The binder covers a surface made mostly of loops on a putative plasmid stabilization system protein from Nostocales. This surface includes the N-terminus and mixes nonpolar side chains with basic and acidic ones. The binder is an antibody Fv, with its heavy chain (HC) and light chain (LC) each numbered sequentially rather than by an antibody scheme. All structures and binding outcomes described here are computed predictions, not measurements.

Target sequence: MEYHIDLKSCAERDLGKLAQAIKGAVGVVINSLKKNPRPLGVKKLYHNQDLYRVRVKDHRIIYKINDLSHEVLIVTIGPRNKVYRNI

Starting design: VH: EVQLVESGGGLVQPGRSLKLSCLASGSLSNVKVMKWIRQAPGKGLEWVASIITDSGSTYYADTVKGRFTISRDNARNTLYLQMTSLRSEDTALYYCAATAVGRSGRISDFWGPGTVVTVSS VL: EIVLTQSPTTMAASPGEKVTLNCLASSSIYSITWYQQKSGASPKLWIYGTNNLASGVPNRFSGSGSGTSYSLAISSMEAEDVATYYCLHVDSSTGYTFGAGTKLELK

Backbone model:
Amino acid sequence: MEYHIDLKSCAERDLGKLAQAIKGAVGVVINSLKKNPRPLGVKKLYHNQDLYRVRVKDHRIIYKINDLSHEVLIVTIGPRNKVYRNI
Amino acid sequence: EVQLVESGGGLVQPGRSLKLSCLASGSLSNVKVMKWIRQAPGKGLEWVASIITDSGSTYYADTVKGRFTISRDNARNTLYLQMTSLRSEDTALYYCAATAVGRSGRISDFWGPGTVVTVSS
Amino acid sequence: EIVLTQSPTTMAASPGEKVTLNCLASSSIYSITWYQQKSGASPKLWIYGTNNLASGVPNRFSGSGSGTSYSLAISSMEAEDVATYYCLHVDSSTGYTFGAGTKLELK
């Protein structure tokens, strides 16, 4: 089953700020979440939340999954040392 | 608020066909997924089929794949389940269900009362 | 393919008792959904994302778990909690998988 991908406004801005090379890699990973929102290497953040993290080089994509509505919401994108600051 | 009412159930012989309908009303613009879920007498819940409202993509349980077709008529706000090559194990109460995202972003889940399908010789 | 095994099959509890219903997955999963179904009624979404209560669900209910082991708990049983509870796993490749249900009765 395919999931619909949405981005929060802040994640759209995060994506726009990325250098072209990393932006391309991030985009490929985001698009792959349509078919598999929990790929190999995914990590669930905090047992009591529906937040997930995937890695793209030194960057992370933080997102929510709603299985009942088949939706993925991209929350924030950024380098490892910054991406957890506001979540 | 979403209201769902199923119809079209009945008694049919094995190998025959039947088409179920589910009329949807209320605030439908936020419905993201519509589903058929069945429950055999005295048994648990079993997913049958789903349709994604914006893409129209359809998905089926292995037990019905190739025999059942889910479809939707947006103009009539009606979900369908075309069932063919019916078997006794298809005997169940068939529920129509919808998942919506409300204006606050909250997930809502709506179910009809179901329509009974009995497949017996 | 994931199989969900609910235990116990049937449970009785007195008013005020703590209740715990279990859902065991055949391999590790990331979240579970729970449905409540009262006799003669359509199912209702009860808990999603392991621990989020659906709208209208009383705060005496909670969900927890990780890996293969998930549970639904009632801190203090009430008569209105008499129902069958189903756990559900949604998988992008195989769809929706329900457990067989746990029937909760009043003692």

In the starting model, both chains converge on the target segment from Asn66 to His70. Several binder residues surround target Met1, while LC Tyr30 lies against target Arg38, Val42 and Tyr52.

## Design 1: HC D54G + HC T99V + LC S92E

Before substitution, HC Asp54 has no stable contact and HC Thr99 rests on target Leu68 and Ser69. LC Ser92 touches target Tyr3 and hydrogen-bonds to the backbones of Met1 and Lys35. Benchmarked against the starting design, the variant ranks lower for predicted binding and is dropped. The binder docks differently, with HC Gly54 making no stable contact and HC Val99 only grazing target Ser69. LC Glu92 lands near target Asp50 and Asp67, where repulsion may contribute, although no substitution is isolated.

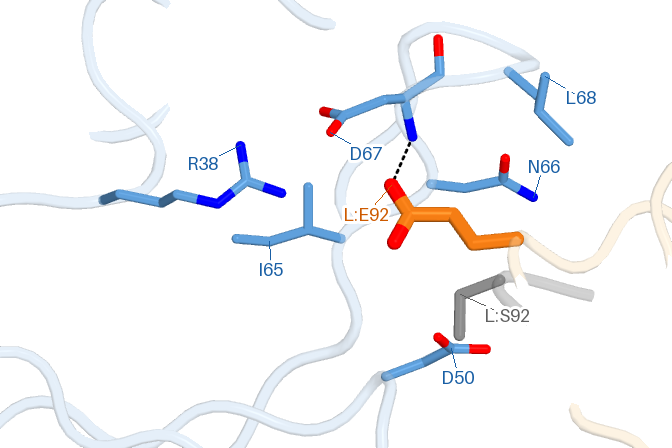
LC S92E near target Asp50 and Asp67, with the old binder overlaid on the new pose, the old side chain gray, the new one orange and target residues blue. Only one of the repeated predictions is pictured each time, with dashes for its possible hydrogen bonds; the text follows the consensus of the predictions, so the two can differ.

## Design 2: HC K32E + HC I52L + LC S92K

HC Lys32 contacts target Ser69, HC Ile52 contacts target His70, and LC Ser92 meets target Met1, Tyr3 and Lys35. After these substitutions, the binder is predicted to show a large loss in affinity, so the starting design stays. No reliable pose emerges, leaving no contacts to explain the loss.

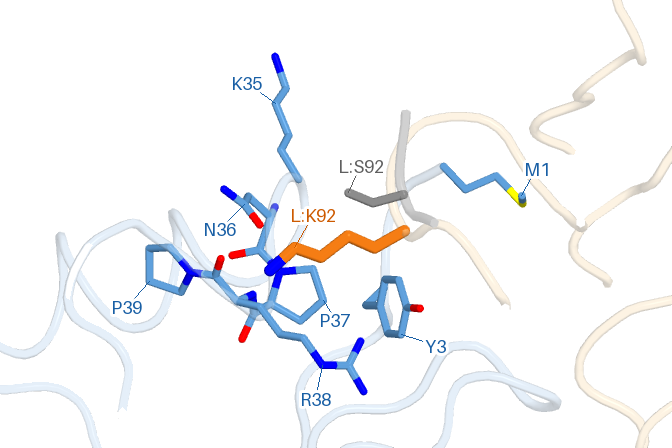
LC S92K, overlaid on the earlier pose, near target Met1, Tyr3, Lys35 and Arg38.

## Design 3: HC I107V

HC Ile107, in CDR-H3, lies against target Asn66. The variant is predicted to preserve affinity and is not adopted. Valine, one carbon smaller, contacts target Leu68 instead, so one contact may compensate for the other.

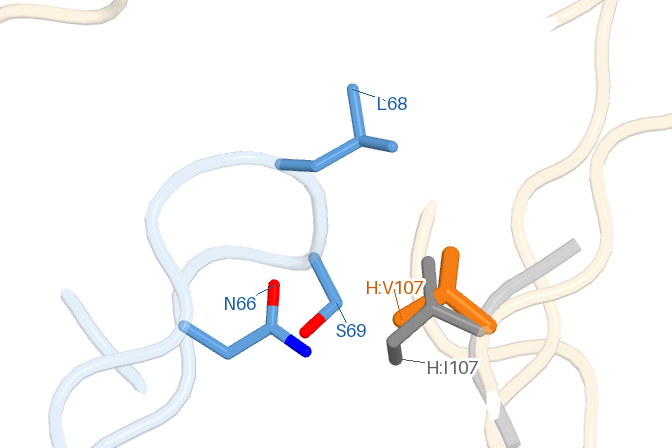
HC I107V beside target Asn66, Leu68 and Ser69.

## Design 4: LC N51F

LC Asn51, in CDR-L2, hydrogen-bonds to target Asn48. Compared with the starting design, the variant ranks lower for predicted binding and is set aside. The pose changes, and the phenylalanine finds no lasting partner. Its ring cannot replace the amide's hydrogen bond, which suggests that this site suits a small polar side chain.

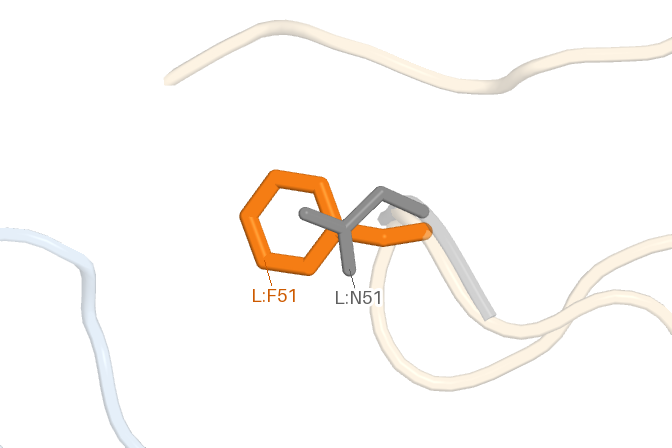
LC N51F, with the old binder overlaid on the new pose and no target residue near enough to draw.

## Design 5: LC N51P

Proline now replaces the same LC Asn51, the partner of target Asn48. After this substitution, a large loss in affinity is expected, and the starting design remains. The binder cannot be placed with confidence. Proline lacks a hydrogen-bond donor and restricts the backbone, so it may both remove the bond and distort the loop.

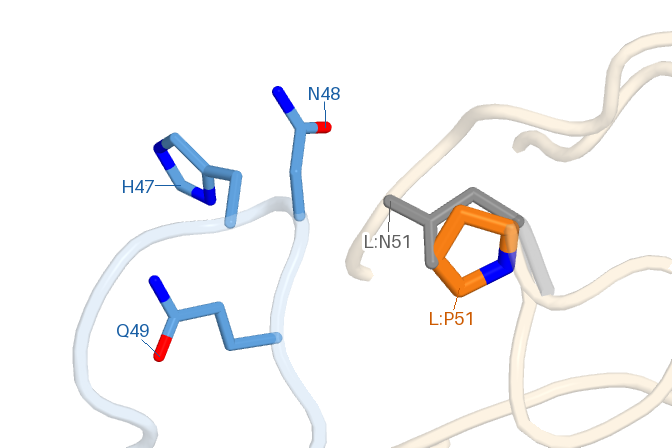
LC N51P, overlaid on the earlier pose, near target His47, Asn48 and Gln49.

## Design 6: HC Y59R

HC Tyr59, in CDR-H2, touches target Met1 and hydrogen-bonds to the backbone of Glu2. The variant is predicted to enhance affinity and becomes the best design so far. Arginine keeps the Met1 contact without the hydrogen bond. LC Ser92 gains contact with target Pro37, while HC Trp47 leaves target Met1. A positive charge near target Glu2 may help, but no salt bridge appears and the contacts do not clearly explain the gain.

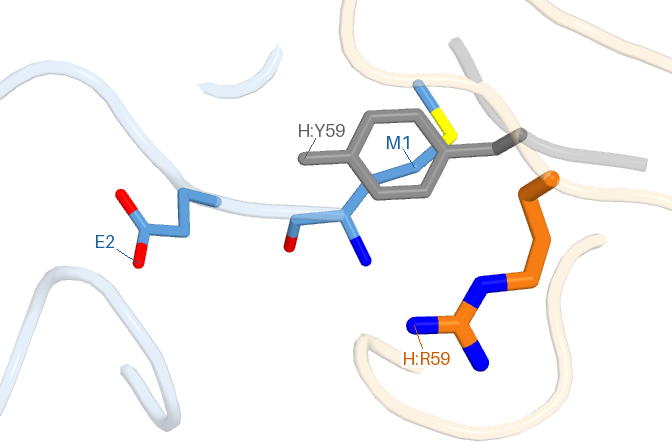
HC Y59R beside target Met1 and Glu2.

## Design 7: HC I52F + LC Y96W

Both original residues meet target His70, HC Ile52 through packing and LC Tyr96 through a hydrogen bond. Against the best design so far, the variant ranks far lower for predicted binding and is discarded. It has no dependable pose. Two larger side chains may crowd the histidine, though their effects cannot be separated.

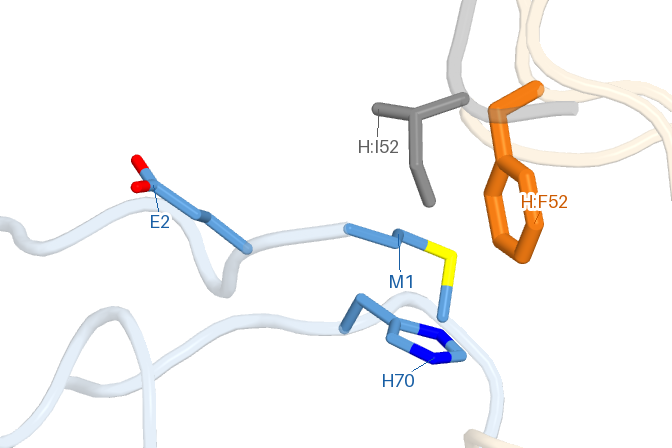
HC I52F with target Met1, Glu2 and His70.

## Design 8: HC K32R + HC R59Y + HC A100P

HC Lys32 touches target Ser69, HC Arg59 touches target Met1, and HC Ala100 has no stable contact. After these substitutions, the binder shows a computed loss in affinity relative to design 6, which is retained. In a different pose, HC Arg32 contacts target His4 and His70, hydrogen-bonds to the Ser69 and His70 backbones, and forms a salt bridge with Glu71. HC Tyr59 now meets target Leu68, and HC Pro100 has no steady partner. The arginine's new contacts apparently do not offset the other changes.

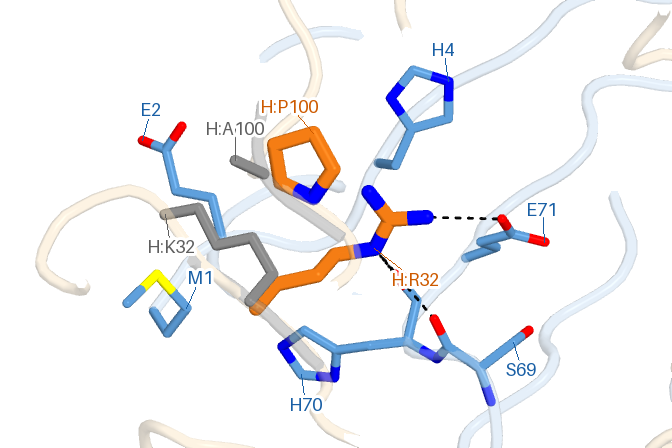
HC K32R + HC A100P, with the old binder overlaid on the new pose, near target His4, Ser69, His70 and Glu71.

## Design 9: LC V90E

LC Val90, in CDR-L3, sits against target Asp67. The variant is predicted to lower affinity sharply and is not kept. No trustworthy pose results. A plausible cause is that glutamate brings a negative charge beside the aspartate, in a place where it may also be poorly hydrated.

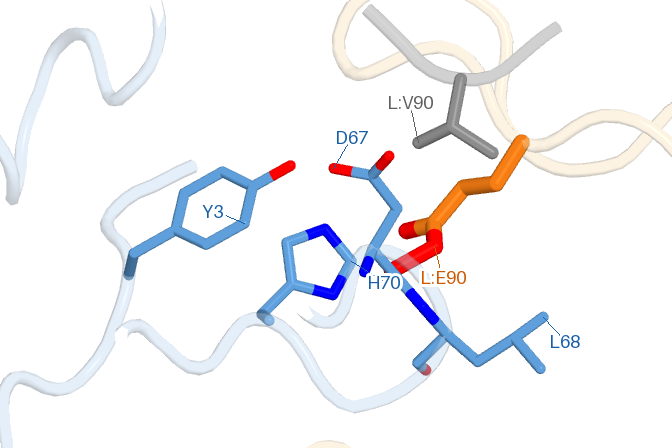
LC V90E with target Tyr3, Asp67, Leu68 and His70.

## Design 10: HC V33Y + LC Y30V

HC Val33 contacts target Ser69 and His70. LC Tyr30 lies across target Arg38, Val42, Lys44 and Tyr52, with hydrogen bonds to Val42 and Lys44. Benchmarked against design 6, the variant ranks far lower for modelled binding and is dropped. Its placement is uncertain. Valine probably cannot span the patch that LC Tyr30 covers, and tyrosine may be too bulky at HC position 33, but neither is tested alone.

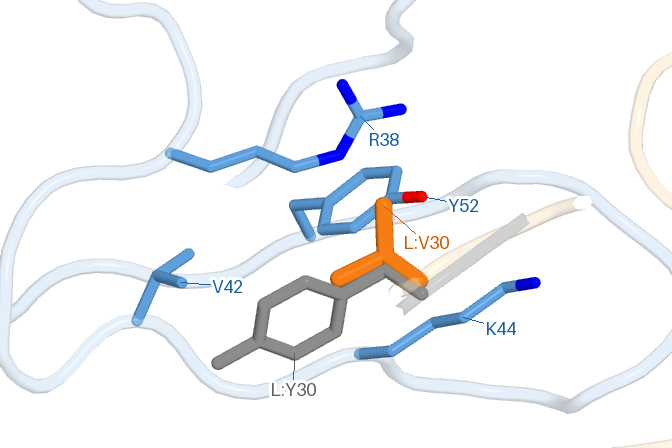
LC Y30V, overlaid on the earlier pose, with target Arg38, Val42, Lys44 and Tyr52.

## Design 11: HC V101F + LC Y48F

HC Val101 only brushes target Ser69 and Glu71, and the framework residue LC Tyr48 grazes target Leu68. With both substitutions, the binder is expected to lose affinity, so design 6 stays. HC Phe101 reaches target Asn66, while LC Phe48 remains in marginal contact. Elsewhere, packing is lost between LC Asn51 and target Asn48, and between LC Ser92 and target Pro37, which may outweigh the added contact.

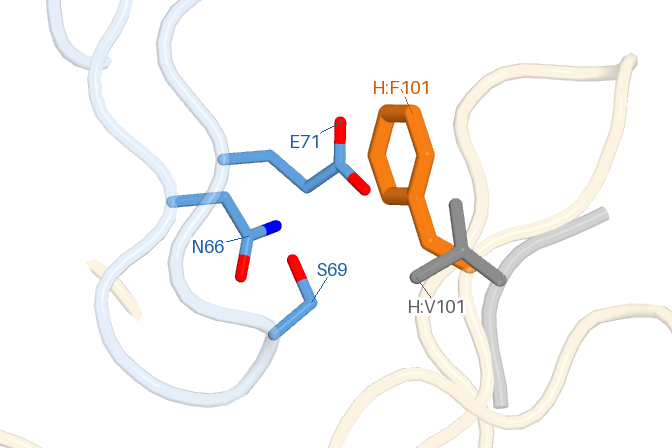
HC V101F beside target Asn66, Ser69 and Glu71.

## Design 12: HC S50G + LC S31D + LC N51S

HC Ser50 rests on target Met1, and LC Ser31 skims target Arg38, Asp50, Tyr52 and Asp67. LC Asn51 touches and hydrogen-bonds to target Asn48. The variant is computed to enhance affinity, and all three substitutions are carried forward.

LC Asp31 forms a salt bridge with target Lys44, despite lying near the like charges of Asp50 and Asp67. LC Ser51 keeps the bond to target Asn48, and HC Ser57 gains one to the backbone of target Glu2. Target Met1 is only lightly touched by HC Gly50, and it loses HC Arg59 packing and its backbone bond with LC Ser92. The new polar interactions may outweigh these losses, but no single substitution can be credited.

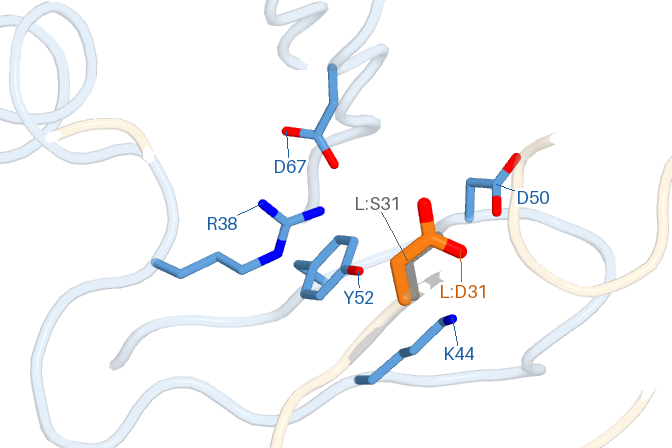
LC S31D among target Arg38, Lys44, Asp50, Tyr52 and Asp67.

## Design 13: HC I52V + LC V90I

HC Ile52 now contacts target Met1 and His70, and LC Val90 contacts target Asp67. Compared with design 12, the variant ranks higher for predicted binding and becomes the best design so far. HC Val52 keeps both partners, while LC Ile90 reaches target Leu68 as well as Asp67. Target Met1 gains contact with HC Val33 and HC Ser57 but loses LC Tyr96, and HC Ser57 also settles against target Glu2. Trimming one branched side chain and extending the other may together improve the fit.

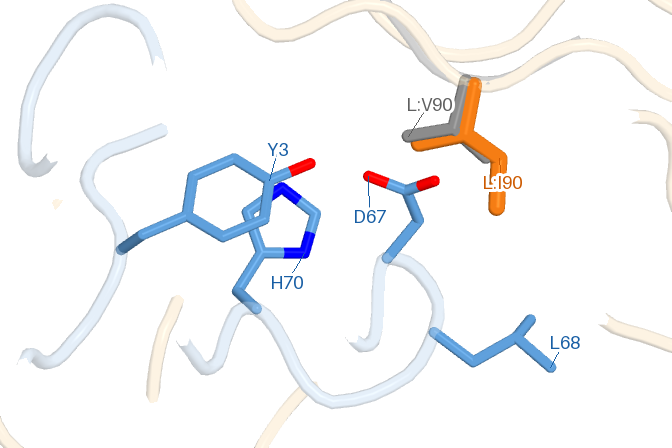
LC V90I beside target Tyr3, Asp67, Leu68 and His70.

## Design 14: HC K32H + HC R59W

HC Lys32 lies against target Ser69 and Glu71, forming a salt bridge with the latter, and HC Arg59 touches target Met1. After these substitutions, the binder shows a large predicted loss in affinity, and design 13 is retained. HC His32 trades the salt bridge for a hydrogen bond, and HC Trp59 contacts target Met1 and His70. HC Val33, Val52 and Ser57 all lose their packing against target Met1, although LC Ser92 regains its backbone bond there and HC Ile107 reaches target Leu68. Weaker charge pairing and displacement by the bulky indole are both possible causes.

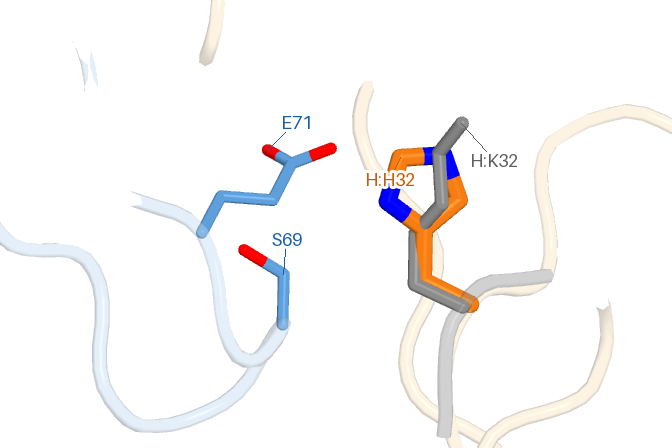
HC K32H beside target Ser69 and Glu71.

## Design 15: HC V33I + HC T99I + LC T50I

HC Val33 contacts target Met1, Ser69 and His70, HC Thr99 contacts target Leu68 and Ser69, and LC Thr50 grazes target Lys44. The variant is modelled as roughly affinity-preserving and is not adopted. Each isoleucine keeps its predecessor's partners, so the extra bulk seems tolerated but unproductive. HC Lys32, Val52 and Ile107 lose packing against target Glu71, His70 and Asn66, respectively, with no evident net cost.

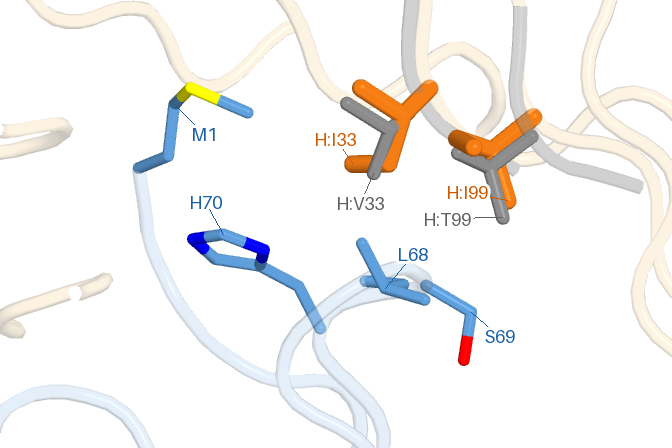
HC V33I + HC T99I with target Met1, Leu68, Ser69 and His70.

## Design 16: HC S57A

HC Ser57, in CDR-H2, touches target Met1 and Glu2 and hydrogen-bonds to the Glu2 backbone. Against design 13, the variant ranks lower for predicted binding and is dropped. Alanine scarcely reaches either residue, and HC Val33 also loses target Met1. Because only a hydroxyl is removed, the serine's hydrogen bond probably helps hold the target's N-terminus in place.

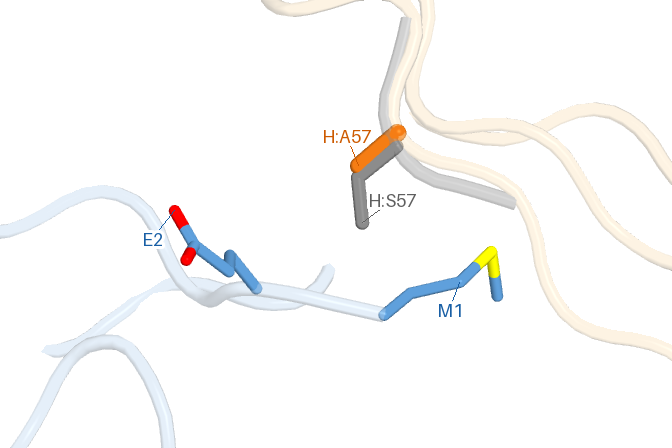
HC S57A beside target Met1 and Glu2.

## The resulting design and the target's preferences

Design 13 is the best overall, with a confidently modelled interface and predicted binding far better than that of the starting design. It carries HC S50G + HC I52V + HC Y59R + LC S31D + LC N51S + LC V90I.

Final design: VH: EVQLVESGGGLVQPGRSLKLSCLASGSLSNVKVMKWIRQAPGKGLEWVAGIVTDSGSTRYADTVKGRFTISRDNARNTLYLQMTSLRSEDTALYYCAATAVGRSGRISDFWGPGTVVTVSS VL: EIVLTQSPTTMAASPGEKVTLNCLASSSIYDITWYQQKSGASPKLWIYGTSNLASGVPNRFSGSGSGTSYSLAISSMEAEDVATYYCLHIDSSTGYTFGAGTKLELK

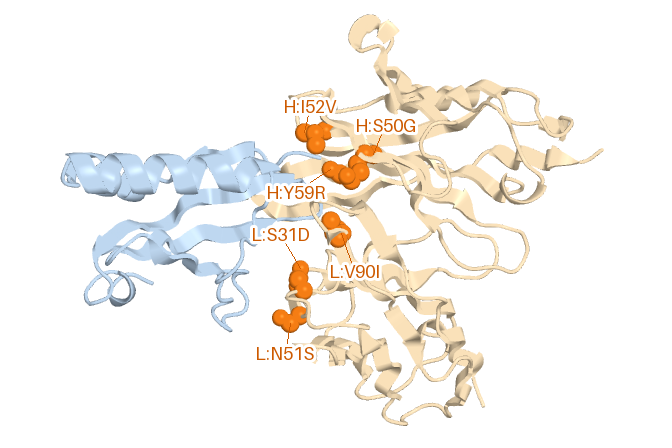
The whole final complex, with the target pale blue, the binder pale orange and side chains that differ from the start shown as orange spheres.

The predictions favor compact, branched side chains around target Asn66 to His70, supplied by HC Val33, Val52, Thr99 and Ile107 and by LC Ile90. LC Leu45 and Tyr48 add cover on target Leu68, as LC Tyr96 does on target His70. At the target's N-terminus, the models prefer a hydroxyl at HC position 57 and arginine over tyrosine at HC position 59, each supported by a single substitution. LC position 51 appears to need a small hydrogen-bonding residue, asparagine or serine, facing target Asn48.

The favored design also keeps the aromatic LC Tyr30 across target Arg38, Val42, Lys44 and Tyr52, and pairs HC Lys32 with target Glu71 and LC Asp31 with target Lys44. Support for these features comes only from combined substitutions.

The predictions argue against glutamate at LC position 90, beside target Asp67, and against proline or phenylalanine at LC position 51. Less directly, they disfavor added aromatic bulk around target Met1 and His70, where modest adjustments among branched side chains fare better.